Researcher: The target is a protein with a prolyl 4-hydroxylase alpha subunit Fe(2+) 2OG dioxygenase domain: MKIQSETEIAIYTLDNHQELNNKLKKIISDFRKEYPESDNSNVKAWHSHFDTHIKEPKFNILIDRVMDASKDFINIKCNLYLLNFWVMEYKKGNHAVKHNHWPATLSGVYYIDVEENSSPIIFENNFVIKPKNGMLLLFPSIVNHEVPPSKGKRIVASFNLQFIP

The starting 72-residue minibinder is: MKKVVKIEMEIPVPQDDYELARAIALVLLVPRSKVAIEVPADDGTYLLPVKLKQLSDRTFKFIITPRKLPSN

Backbone model:
């Protein structure tokens, strides 16, 4: 038995992202000083704890935008719950191994400060999305993805949402 | 500004029927997603396209219309 799927990745560009990203970089810098430990995960870079949204409510300036985009993307009447939220700082050579976030519902990444040649995200069947400041990606959590070794600085926020009927 | 890109994938088949139904349902929550189950049978291979219909805020059903695949 094989289960085949065709699904979608949503790509948003957030309005006013320069101002938003400047605030987020400051919040991340202060947060990293308070919580310097990196989570040990599929990501080989500095990775904040998965409950960062609980520890630092200042991230709600991004989380509110994420929730709005996510409700637009799935287009059904449902309750979406923010399960995990974290931030990452990549340096040259840092990477994320191939993985997914199942059994969550919807996952995504927001690009806060990326250099022109920063590593892309690579989805199933070698589908490549180049990084862009202010870009918000949404995809089903079961979709495999990876980030090849970075050629430069890459600051992102990532999250998992859970559908609750 | 929103852009949407399509990708193809195989969903891992869990051994538990509930987790299988859950995995299929979670993919189908994304608009314009498609899920199809390929099932071998005595007279050939069937394709089972699965659609998800929301009946209420808390109730969903699967709609499955089997089709026999052509022989090779």

Where do they meet?

Modeller: The binder's first two strands pair with the target's opening stretch, Met1 to Thr13. Its helix and the next loop lie against target Phe73, Trp102, Thr105 and Pro140. All structures and binding outcomes here are computed, not measured.

Researcher: How would binding shift if the binder took on K3F and V5I?

Modeller: It would likely weaken. In the first strand, Lys3 and Val5 make backbone hydrogen bonds with target Ile11 and Ile9. Bulkier side chains might disturb that pairing, but the variant has no reliable pose to show it.

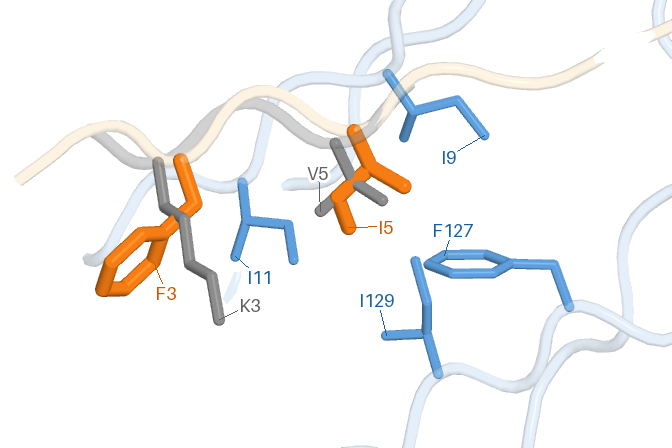
K3F and V5I near target Ile9, Ile11 and Phe127, with old side chains gray, new ones orange and target residues blue. Throughout, dashed lines are the polar contacts of just the one model drawn; the text goes by what most predictions agree on, which may be fewer bonds.

Researcher: Do R32L and D57E compromise recognition of the target?

Modeller: Yes, predicted recognition suffers, and the pose becomes uncertain. Both are loop positions. Leucine cannot keep Arg32's salt bridge with target Glu8, a plausible cause, since Asp57 only grazes the target.

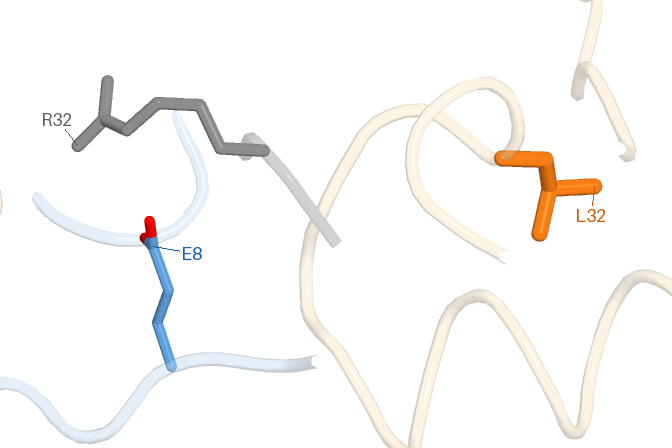
R32L near target Glu8, overlaid on the earlier pose.

Researcher: Suppose A23R were introduced. What would happen to binding?

Modeller: It would likely improve. Helix residue Ala23 touches target Trp102; arginine's long chain keeps that contact and reaches Ile142. Binder Glu19 also gains a hydrogen bond to Trp102. A23R joins the running best.

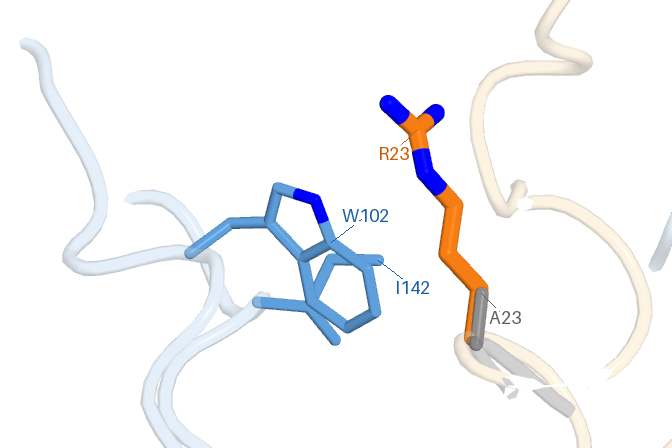
A23R with target Trp102 and Ile142.

Researcher: How would binding shift with D57E and R58S?

Modeller: It would probably not shift. In this loop, the longer glutamate rests on target Lys77, and serine touches Pro165 as arginine did. Neither mutation is kept.

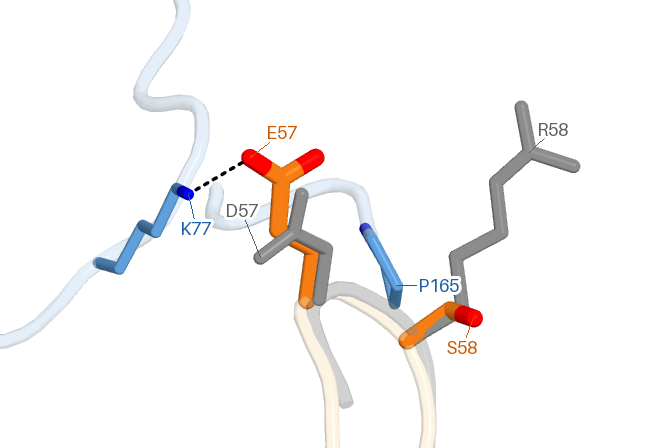
D57E and R58S with target Lys77 and Pro165.

Researcher: Does R23Y compromise recognition?

Modeller: Yes, it is predicted to. Tyrosine keeps target Ile142, gains Ile3 and hydrogen-bonds to Ser5, but leaves Trp102, and binder Glu19 loses its bond there. Engaging that tryptophan seems more valuable, so Arg23 stays.

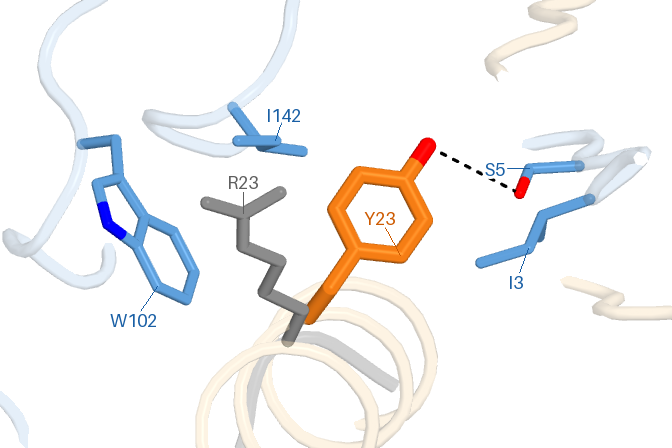
R23Y with target Ile3, Ser5, Trp102 and Ile142.

Researcher: Suppose K3W and V35S were introduced. What then?

Modeller: Binding would probably weaken sharply, and no dependable pose emerges. Tryptophan may crowd the pairing with target Ile11. Val35 hardly meets the target, but serine favors strands less and could loosen the binder's second one.

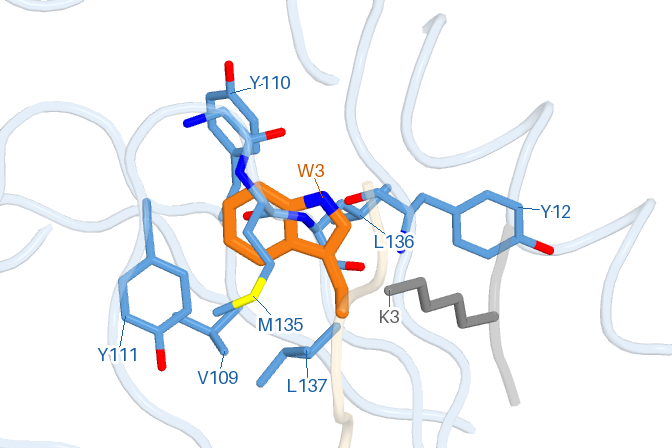
K3W near target Tyr12, Tyr110 and Leu136, overlaid on the earlier pose.

Researcher: How would binding shift with P31L and A36K?

Modeller: It would probably strengthen greatly. Loop residue Pro31 lies on target Phe73, Ile74 and Asn75; leucine keeps Phe73 and turns toward the hydrophobic Leu106 and Pro140. Lys36 preserves alanine's backbone bond with target Gln4. The credit cannot be divided, and both enter the running best.

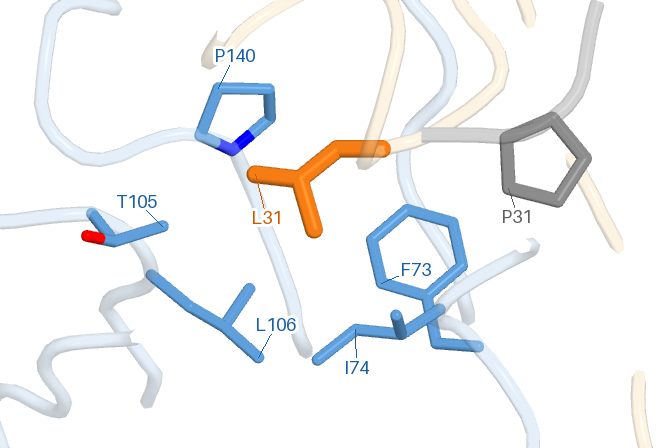
P31L with target Phe73, Leu106 and Pro140, the old binder overlaid on the new pose.

Researcher: Do D17V and Y18F compromise recognition?

Modeller: Yes, severely, in the prediction. Just before the helix, valine settles against target Met1, which aspartate only brushed. However, Phe18 loses tyrosine's contact with that methionine, as does binder Val13. Removing two polar groups may also unsettle the helix's start.

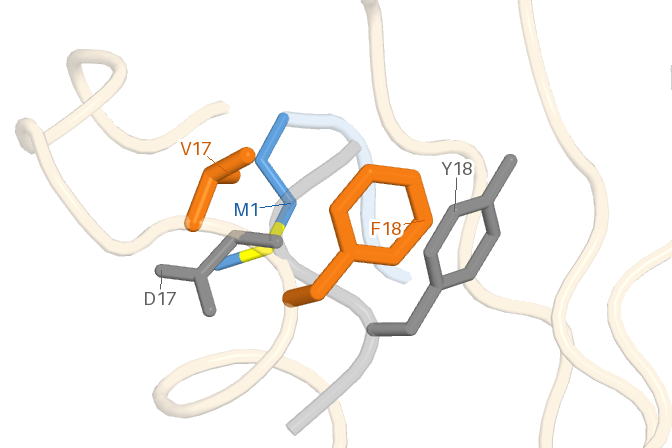
D17V and Y18F with target Met1.

Researcher: Suppose K3F and S33G were introduced. What would happen?

Modeller: Binding would probably weaken a great deal, with no trustworthy pose. Ser33 only skims the target strand, though glycine could slacken its loop. An aromatic replacing Lys3 again accompanies a loss, but is never tested alone.

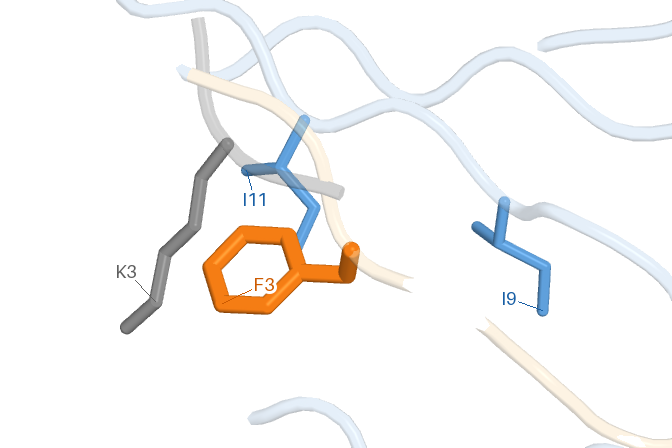
K3F near target Ile9 and Ile11, overlaid on the earlier pose.

Researcher: How would binding shift with M1K and Q15E?

Modeller: It would probably stay level. The binder's first residue holds target Thr13 through its backbone, which lysine does equally well. Loop residue 15 loses its hydrogen bond to target Met1's backbone at no evident cost. Neither is kept.

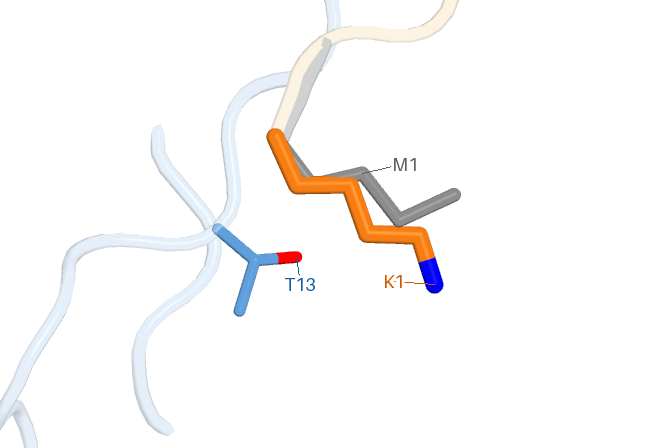
M1K with target Thr13.

Researcher: Do L28W and E38G compromise recognition?

Modeller: Yes, predicted recognition falls steeply, leaving the pose unresolved. Helix residue Leu28 sits against target Pro140, where tryptophan may not fit. Glu38 pairs with target Lys2 through both backbone and salt bridge; glycine removes the charge and may fray the strand.

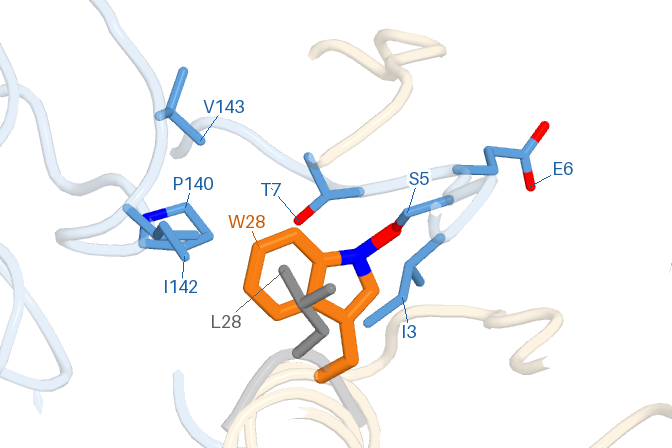
L28W with target Ser5, Thr7, Pro140 and Ile142.

Researcher: Suppose L28Y and L31M were introduced. What would follow?

Modeller: Binding would probably be much weaker. Tyr28 spreads from target Pro140 onto Ser5, Thr7 and Ile142, and Met31 adds Thr105 to leucine's partners. Yet binder Arg32 lets go of target Asp72 and Phe73. The larger residues may displace the loop.

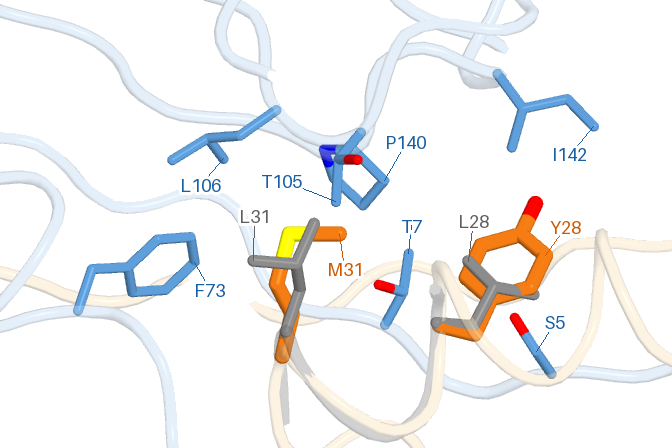
L28Y and L31M with target Phe73, Thr105, Pro140 and Ile142.

Researcher: How would binding shift with V27P and I37L?

Modeller: It would probably hold steady. Proline keeps Val27's contact with target Thr105 but loses Phe163, and in the second strand leucine slips off target Met1. Small gains elsewhere may compensate. The running best stands.

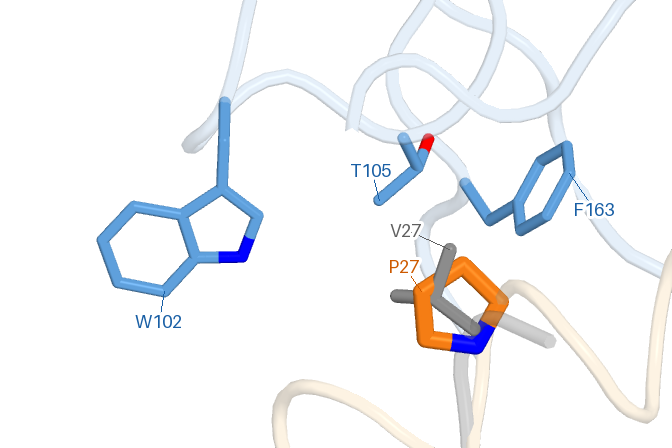
V27P with target Trp102, Thr105 and Phe163.

Researcher: Do E10V and V35T compromise recognition?

Modeller: Yes, it is expected to decline. Valine still touches target Lys2 but cannot form the salt bridge that Glu10 makes from the first strand. Position 35 stays marginal, so the lost charge is the likelier cause.

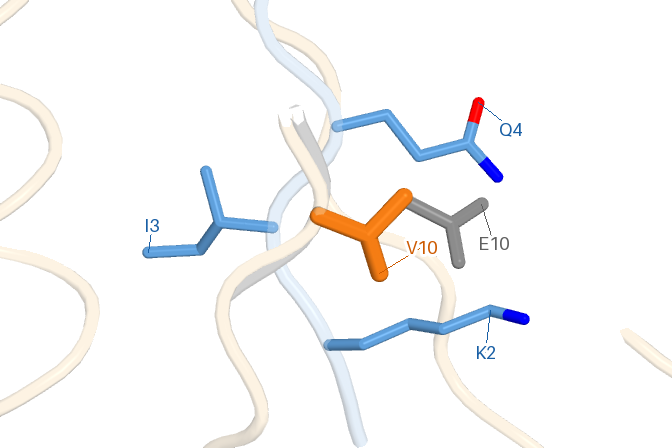
E10V with target Lys2, Ile3 and Gln4.

Researcher: Suppose L31T and E38L were introduced. What would binding do?

Modeller: It would likely improve. Threonine keeps only target Phe73, so leucine's wider reach appears dispensable. Leu38 retains the backbone pairing and trades glutamate's polar bonds for packing on target Lys2 and Gln4. Binder Glu10 still bridges to Lys2 and now hydrogen-bonds to Gln4, perhaps covering the loss. Both mutations join the running best, their separate effects unknown.

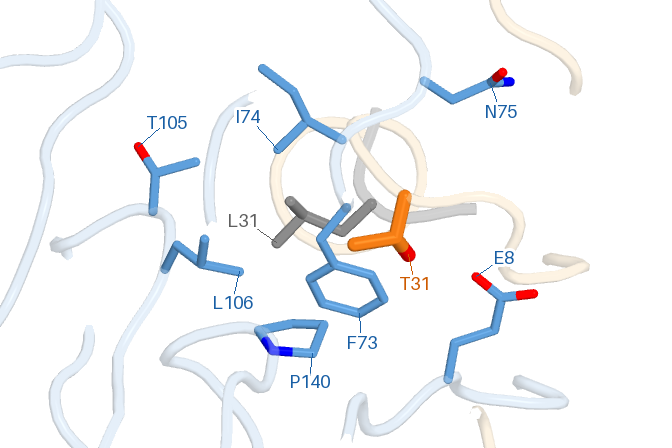
L31T with target Phe73, Leu106 and Pro140.

Researcher: How would binding shift with K34R?

Modeller: It would probably not shift. Arginine keeps lysine's backbone pairing with target Glu6 and adds a salt bridge. Binder Lys6 already pairs with that charge, which may explain the lack of gain. Lys34 stays.

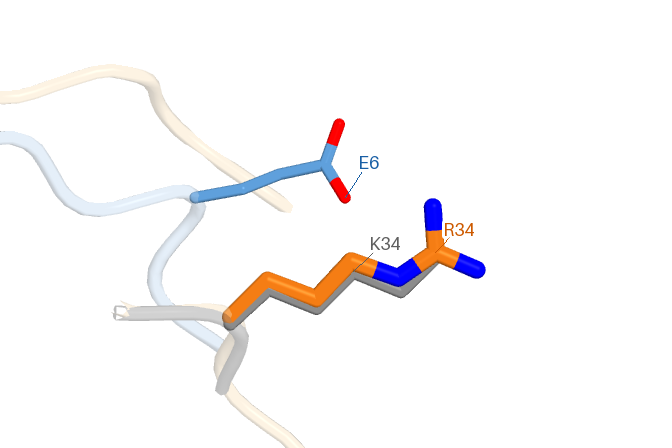
K34R with target Glu6.

Researcher: Which design comes out best overall?

Modeller: The one carrying A23R, P31T, A36K and E38L, predicted to bind far better than the start, with a confidently modelled interface: MKKVVKIEMEIPVPQDDYELARRIALVLLVTRSKVKILVPADDGTYLLPVKLKQLSDRTFKFIITPRKLPSN

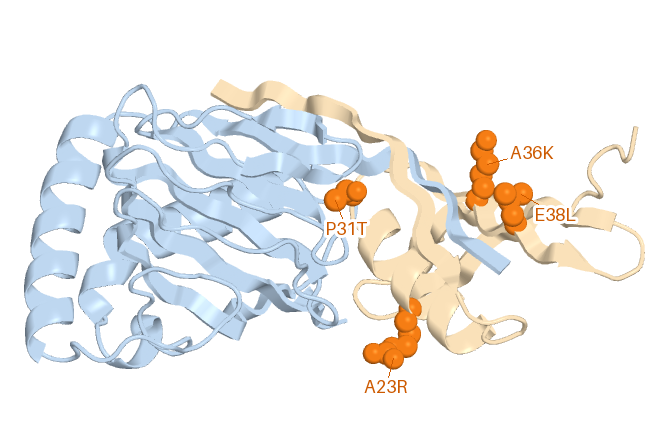
The final complex, target pale blue and binder pale orange, with side chains that differ from the start as orange spheres.

Researcher: What does this target want from a binder?

Modeller: The predictions favor backbone pairing with its opening strand, through the binder's odd positions 1 to 13 and positions 34, 36 and 38. Hydrophobic Val5, Ile7 and Met9 cover the patch around target Phe127 and Val143. On the helix, they favor arginine at 23 against target Trp102 and leucine at 28 against Pro140. Threonine at 31 suffices beside target Phe73. Glutamate at 10 suits target Lys2, leucine at 38 can pack alongside, and arginine at 32 supplies hydrogen bonds near target Asn75.

They disfavor tyrosine at 23 and, less certainly because those mutations come in pairs, aromatics at 3 or 28, glycine at 33 or 38, and hydrophobic replacements at 10, 32, or 17 and 18 together. Extra contacts alone do not ensure better predicted binding.